Nanobody mutations against an Oenococcus acylphosphatase

The target is acylphosphatase from Oenococcus: MNFIKKFKNKHVFNQESKDELPKFKNNDLVRYRIVFSGIVQHVGFRFEAEQMAVKLQLTGWVKNLANGTVEMEIQGSDKKIDSLLQYMNSLKWIEIDRMSKDPLLVLHGEKNFDVRQ

The starting nanobody, numbered sequentially along its chain, is: QLQLVESGGGLVQPGGSLRLSCEASGFTFDDDTFYWYRQAPGKQRELVAIITSGGRPLYADSVKGRFTISRDNAKNTVYLQMNSLRPEDTAIYYCAKVRNVDLTGIFFWGKGTPVTVSS

All structures and binding outcomes here are computed predictions, with no affinity measurements behind them.

The first design changes the binder's V to T at position 98, in CDR3, and is predicted to bind worse than the start. The valine rests against target L21 and D102, whereas the threonine variant cannot be placed reliably on the target. The two residues are similar in size, so the likely cost is replacing a methyl group with a polar hydroxyl.

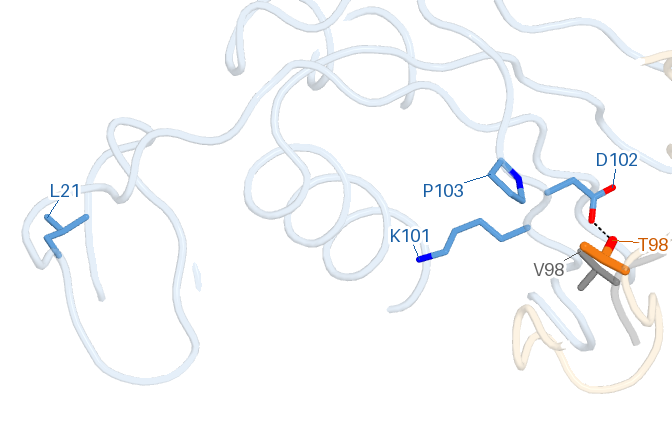
V to T at position 98, with the old side chain in gray, the new one in orange, and target L21, K101, D102 and P103 in blue. Throughout, dashed lines are the polar contacts of just the one model drawn; the text follows the consensus of the predictions, so the two can differ.

The next design pairs two CDR3 mutations, L to Y at position 103 and F to R at position 108. Predicted affinity decreases. Originally the leucine touches target M99, and the phenylalanine lies against target Q15 and E16. With both changed and the new pose uncertain, neither can be blamed alone.

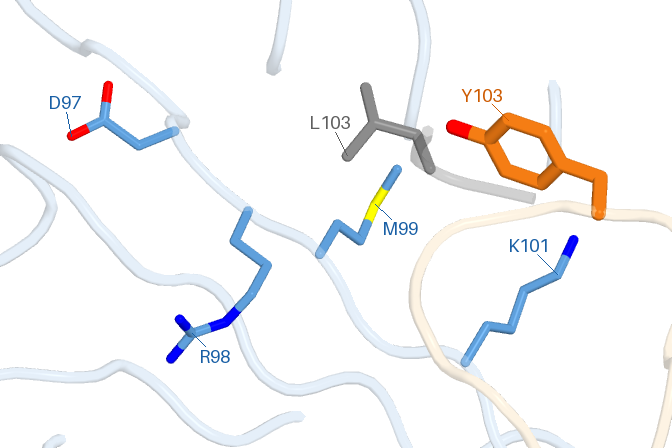
L to Y at position 103, overlaid on the earlier pose beside target D97, R98, M99 and K101.

With T to D at position 33, in CDR1, the nanobody is predicted to bind worse. The threonine sits against target D102 and hydrogen bonds to it. No dependable pose emerges for the aspartate, but repulsion between neighboring negative charges is a plausible cause.

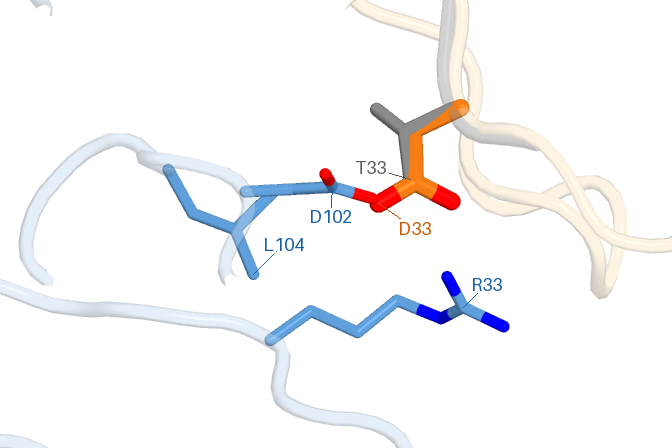
T to D at position 33, overlaid on the earlier pose near target R33, D102 and L104.

Changing R to H at position 99, in CDR3, decreases predicted affinity. The arginine forms a salt bridge with target E16. Histidine is shorter and mostly uncharged at neutral pH, so it probably cannot sustain that pairing, although its own contacts are unresolved.

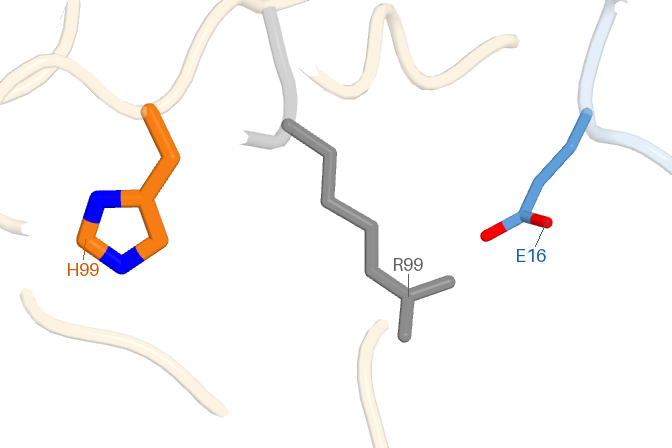
R to H at position 99, superimposed on the earlier pose with target E16.

Another CDR3 design combines F to W at position 107 with F to P at position 108, and it is predicted to bind worse. Binder F107 touches target L21 and P22 and makes a backbone hydrogen bond with target S17, while binder F108 meets target Q15 and E16. Tryptophan adds bulk and proline restricts the backbone. Either could disturb this stretch, and there is no trustworthy pose to distinguish them.

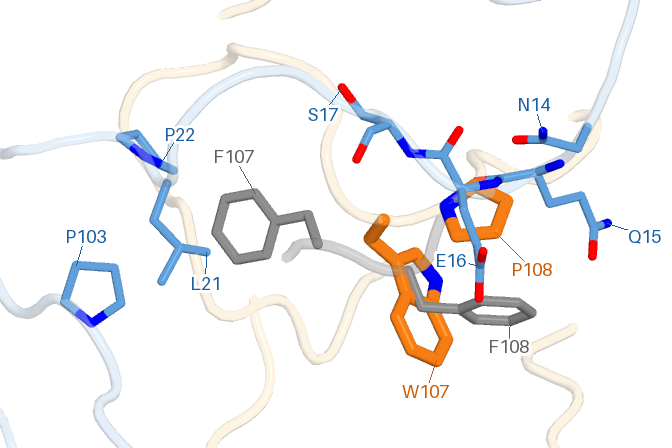
F to W at position 107 and F to P at position 108, overlaid on the earlier pose near target Q15, E16, S17, L21 and P22.

Again from the starting sequence, L to Q at position 58, in CDR2, comes together with F to I at position 107. Predicted affinity increases greatly. The leucine leaned on target L104; the glutamine instead lies against target L105 and hydrogen bonds to its backbone, which a leucine side chain cannot do. The smaller isoleucine keeps contact with target P22 but gives up L21 and the backbone bond to S17. The new hydrogen bond, an easier fit for CDR3, or both could account for the gain. Both mutations carry forward in the best design so far.

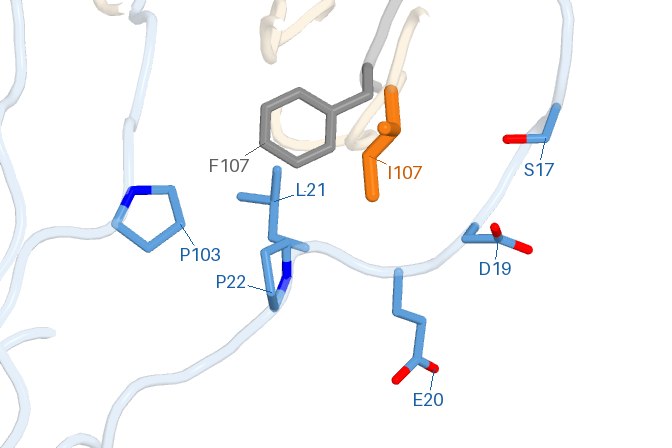
F to I at position 107, with target S17, D19, E20, L21, P22 and P103.

On this background, F to Y at position 108 is predicted to bind much worse. The phenylalanine now rests on target N14, but the tyrosine finds no lasting partner. The nanobody shifts, so that binder N100 gains a hydrogen bond to target D102 while binder I107 leaves target P22. A single added hydroxyl apparently suffices to unsettle the loop.

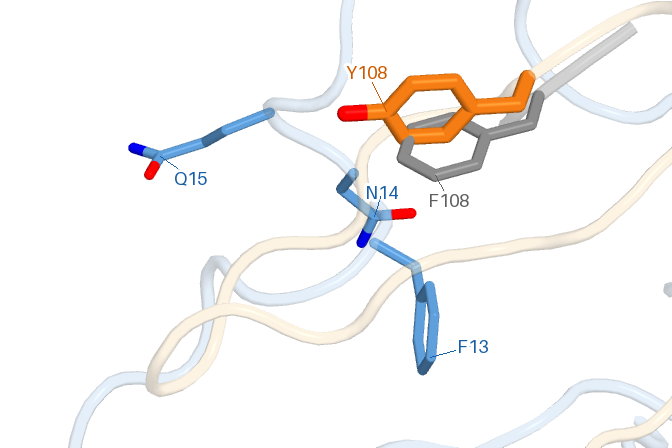
F to Y at position 108, near target F13, N14 and Q15.

Mutating I to D at position 50, in CDR2, sharply decreases predicted affinity. The isoleucine nestles against target F24 and L104, both hydrophobic. The variant has no convincing pose, probably because burying a carboxylate there would strip away its water without offering a polar partner.

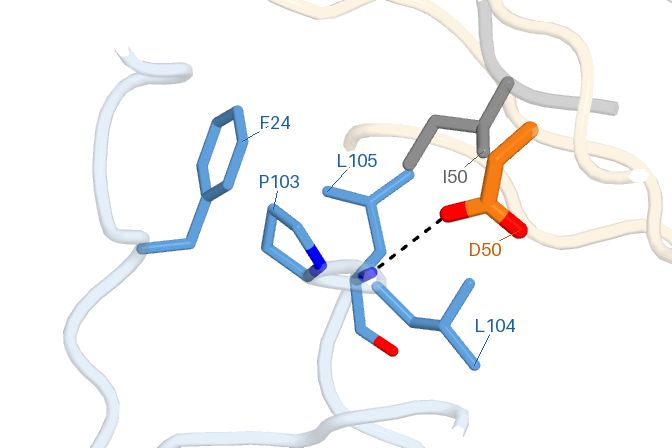
I to D at position 50, with target F24, P103, L104 and L105.

The mutation G to L at position 26, in CDR1, leaves predicted affinity about the same. Neither residue makes sustained contact with the target, so the added hydrophobic surface seems to have nothing to engage. The best design so far keeps its glycine.

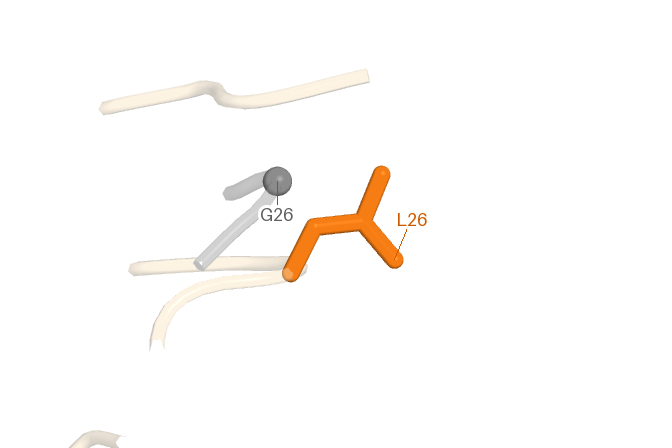
G to L at position 26, with no target residue near enough to draw.

Next comes N to H at position 100, in CDR3, and this design is predicted to bind better. The asparagine touches target S100 and hydrogen bonds to the backbone of target K101. In a shifted pose, the histidine lies against both residues and hydrogen bonds to target D102. Its ring offers a flat surface as well as a donor for the carboxylate, which may explain the advantage. The mutation is kept.

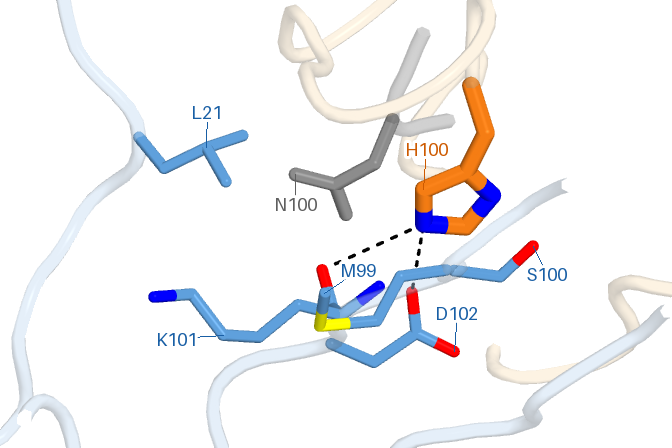
N to H at position 100, with target L21, M99, S100, K101 and D102.

A design with Y to V at position 35, in CDR1, is predicted to bind much worse than the best design so far. The tyrosine presses against target F24 and P103 and hydrogen bonds to the backbone of that proline. The variant's placement is uncertain, but valine presumably lacks the reach for this packing, and its side chain cannot hydrogen bond.

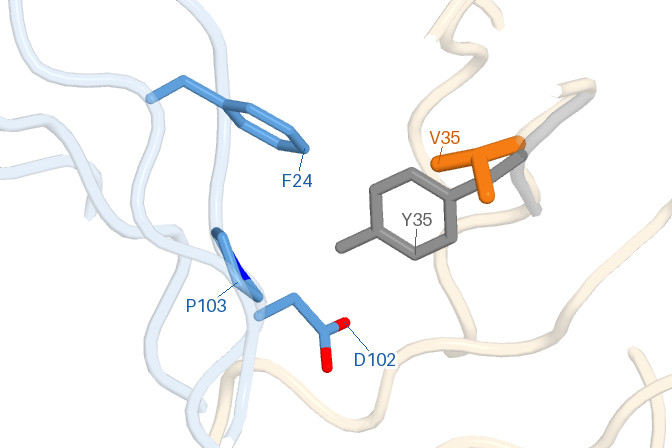
Y to V at position 35, overlaid on the earlier pose with target F24, D102 and P103.

With Y to L at position 35, predicted affinity also decreases steeply, and again no reliable complex is modelled. Leucine is longer than valine and still hydrophobic. The result suggests that target F24 and P103 call for more than a greasy neighbor, perhaps tyrosine's ring, its hydroxyl, or both.

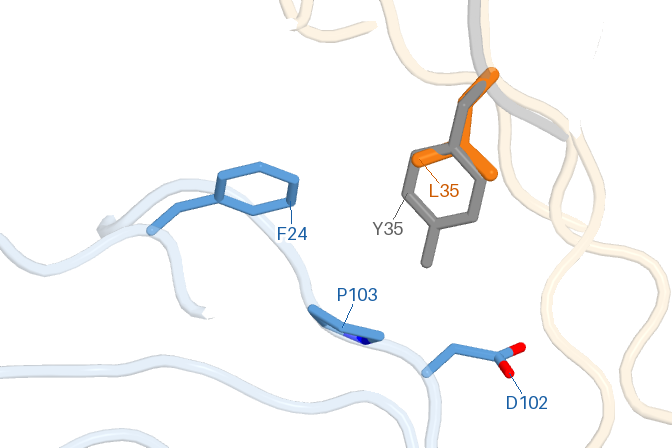
Y to L at position 35, superimposed on the earlier pose beside target F24, D102 and P103.

The following design joins Y to H at position 35 with L to F at position 103 and is predicted to bind much worse. The histidine still touches target F24 and P103 but lacks the backbone hydrogen bond. In CDR3, the phenylalanine keeps the leucine's contacts with target R98 and M99 and adds D97. The pose moves, and framework residue Y37 of the binder loses target F24. This design alone cannot say which mutation is responsible.

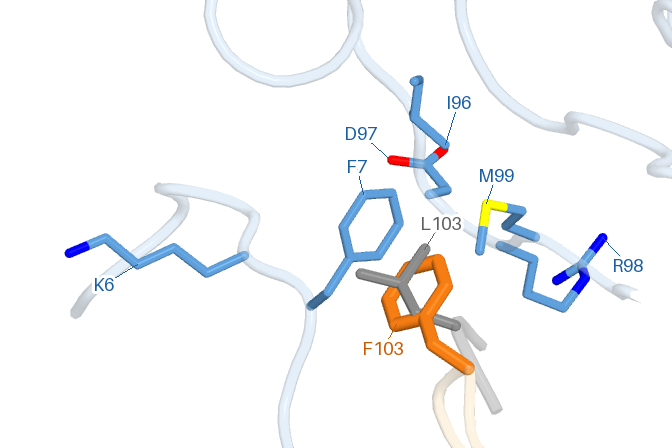
L to F at position 103, with target K6, F7, I96, D97, R98 and M99.

Made by itself, L to F at position 103 increases predicted affinity. Where the leucine reaches only target R98 and M99, the phenylalanine covers the target strand from I96 to M99 and meets V12 and F13 on a helix. The larger ring appears to bridge hydrophobic groups on both elements, and it joins the best design so far. This design differs from the previous one only at position 35, which points to the histidine there as the cause of that loss. Binder Y37 leaves target F24 here too, so that contact seems dispensable.

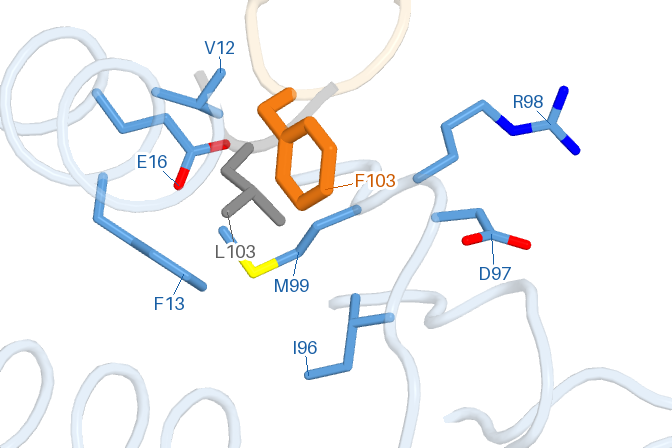
L to F at position 103, with target V12, F13, E16 and I96 through M99.

Two CDR3 mutations follow, V to L at position 98 and I to F at position 106, and together they decrease predicted affinity. The valine at this stage touches only target L21, and the leucine adds target D102. The isoleucine just grazes target L21, while its replacement has no persistent contact. These small differences do not explain the result.

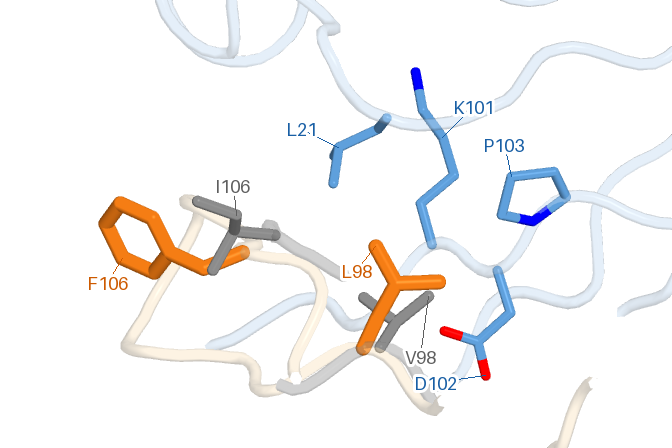
V to L at position 98 and I to F at position 106, with target L21, K101, D102 and P103.

Changing V to R at position 98 gives a design predicted to bind much worse. The arginine retains target L21, reaches S100 and forms a salt bridge with D102, but it also approaches the positive target R33. Elsewhere, binder Y35 and G105 gain contacts with target L21, and binder Y37 with target P22. However, binder H100 loses its packing against target S100 and its hydrogen bond to target D102, and the binder's own D102 loses a backbone hydrogen bond with target M99. The new salt bridge seems to be outweighed by the repulsion and the displaced interactions.

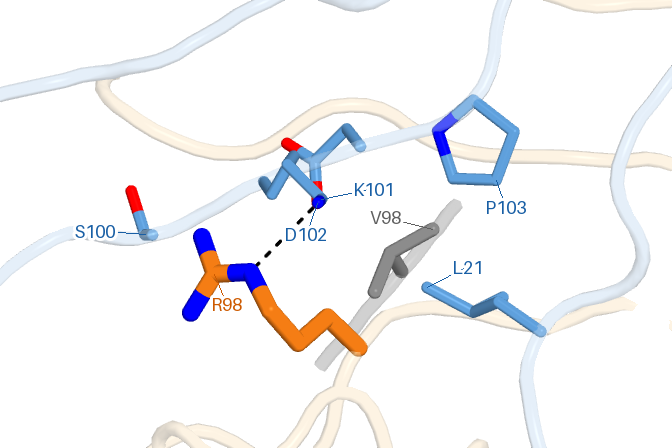
V to R at position 98, with target L21, S100, K101, D102 and P103.

For T to R at position 33, predicted affinity decreases greatly. A salt bridge to target D102 replaces the threonine's hydrogen bond, but the new charge sits close to the target's R33. As the nanobody repositions, binder V98 picks up target P103, binder D31 loses its backbone hydrogen bond to target R33, and binder L47 and I50 both leave target F24. Length and charge probably both work against arginine here.

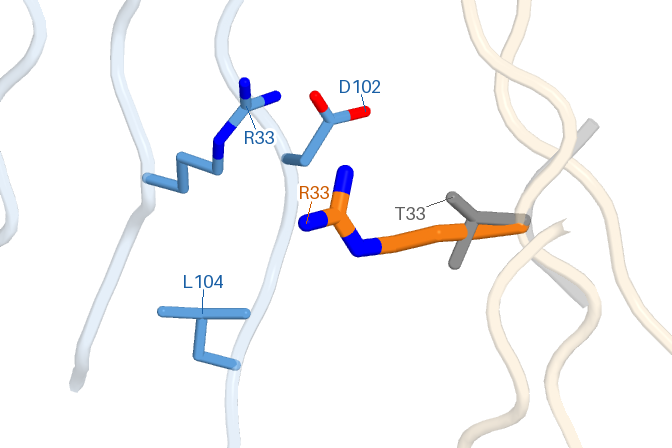
T to R at position 33, with the old binder overlaid on the new pose near target R33, D102 and L104.

A design carrying T to Y at position 33 is predicted to bind much worse. The tyrosine lies against target R33 and L104 instead of bonding to target D102. The pose shifts and binder F103 gains target K6 and F7, but again binder D31 loses target R33, and binder L47 and I50 lose target F24. The same losses with an uncharged residue suggest that bulk itself is a problem at this position.

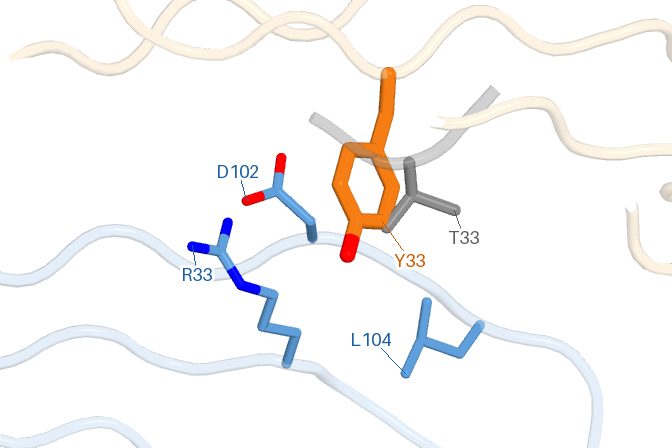
T to Y at position 33, with target R33, D102 and L104.

The best design overall carries L to Q at position 58, N to H at position 100, L to F at position 103 and F to I at position 107. It is predicted to bind much better than the start, and its interface is modelled with confidence.

Its sequence is: QLQLVESGGGLVQPGGSLRLSCEASGFTFDDDTFYWYRQAPGKQRELVAIITSGGRPQYADSVKGRFTISRDNAKNTVYLQMNSLRPEDTAIYYCAKVRHVDFTGIIFWGKGTPVTVSS

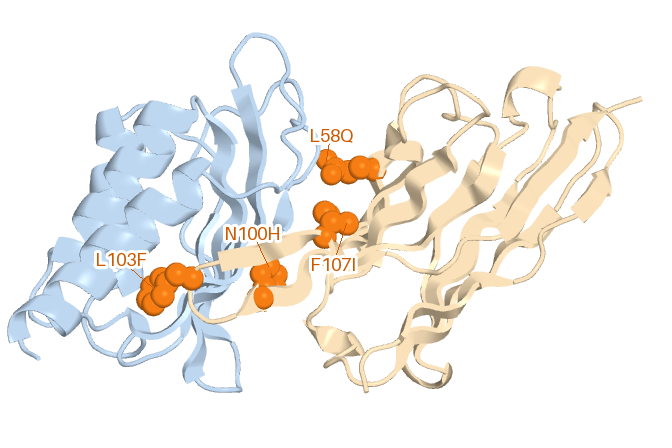
The whole final complex, with the target in pale blue, the binder in pale orange, and side chains that differ from the start as orange spheres.

The predictions favor a binder that covers two largely hydrophobic areas of this target. Target F24, P103, L104 and L105 are met by binder Y35, L47, I50, T52 and Q58. Position 35 does best with tyrosine, which supplies a ring and a hydrogen bond to the target backbone, and position 50 with a nonpolar side chain. The other area, between target V12 and F13 and the strand from I96 to M99, favors phenylalanine at binder position 103. Glutamine at binder position 58 and isoleucine at 107 are supported only as a pair.

Around target D102, the predictions favor modestly sized hydrogen bond donors, threonine at binder position 33 and histidine at 100, with a compact valine at 98 against target L21. The modelled interface also holds hydrogen bonds from binder D31 and S53 to target R33, a salt bridge from binder R56 to target E73, and a backbone pairing of binder D102 with target M99. The changes to avoid, on these predictions, are charge or bulk at binder position 33, polar or charged residues at 98, an acid at 50, smaller residues at 35, histidine at 99 and tyrosine at 108, along with any new salt bridge that comes at the expense of the surrounding contacts.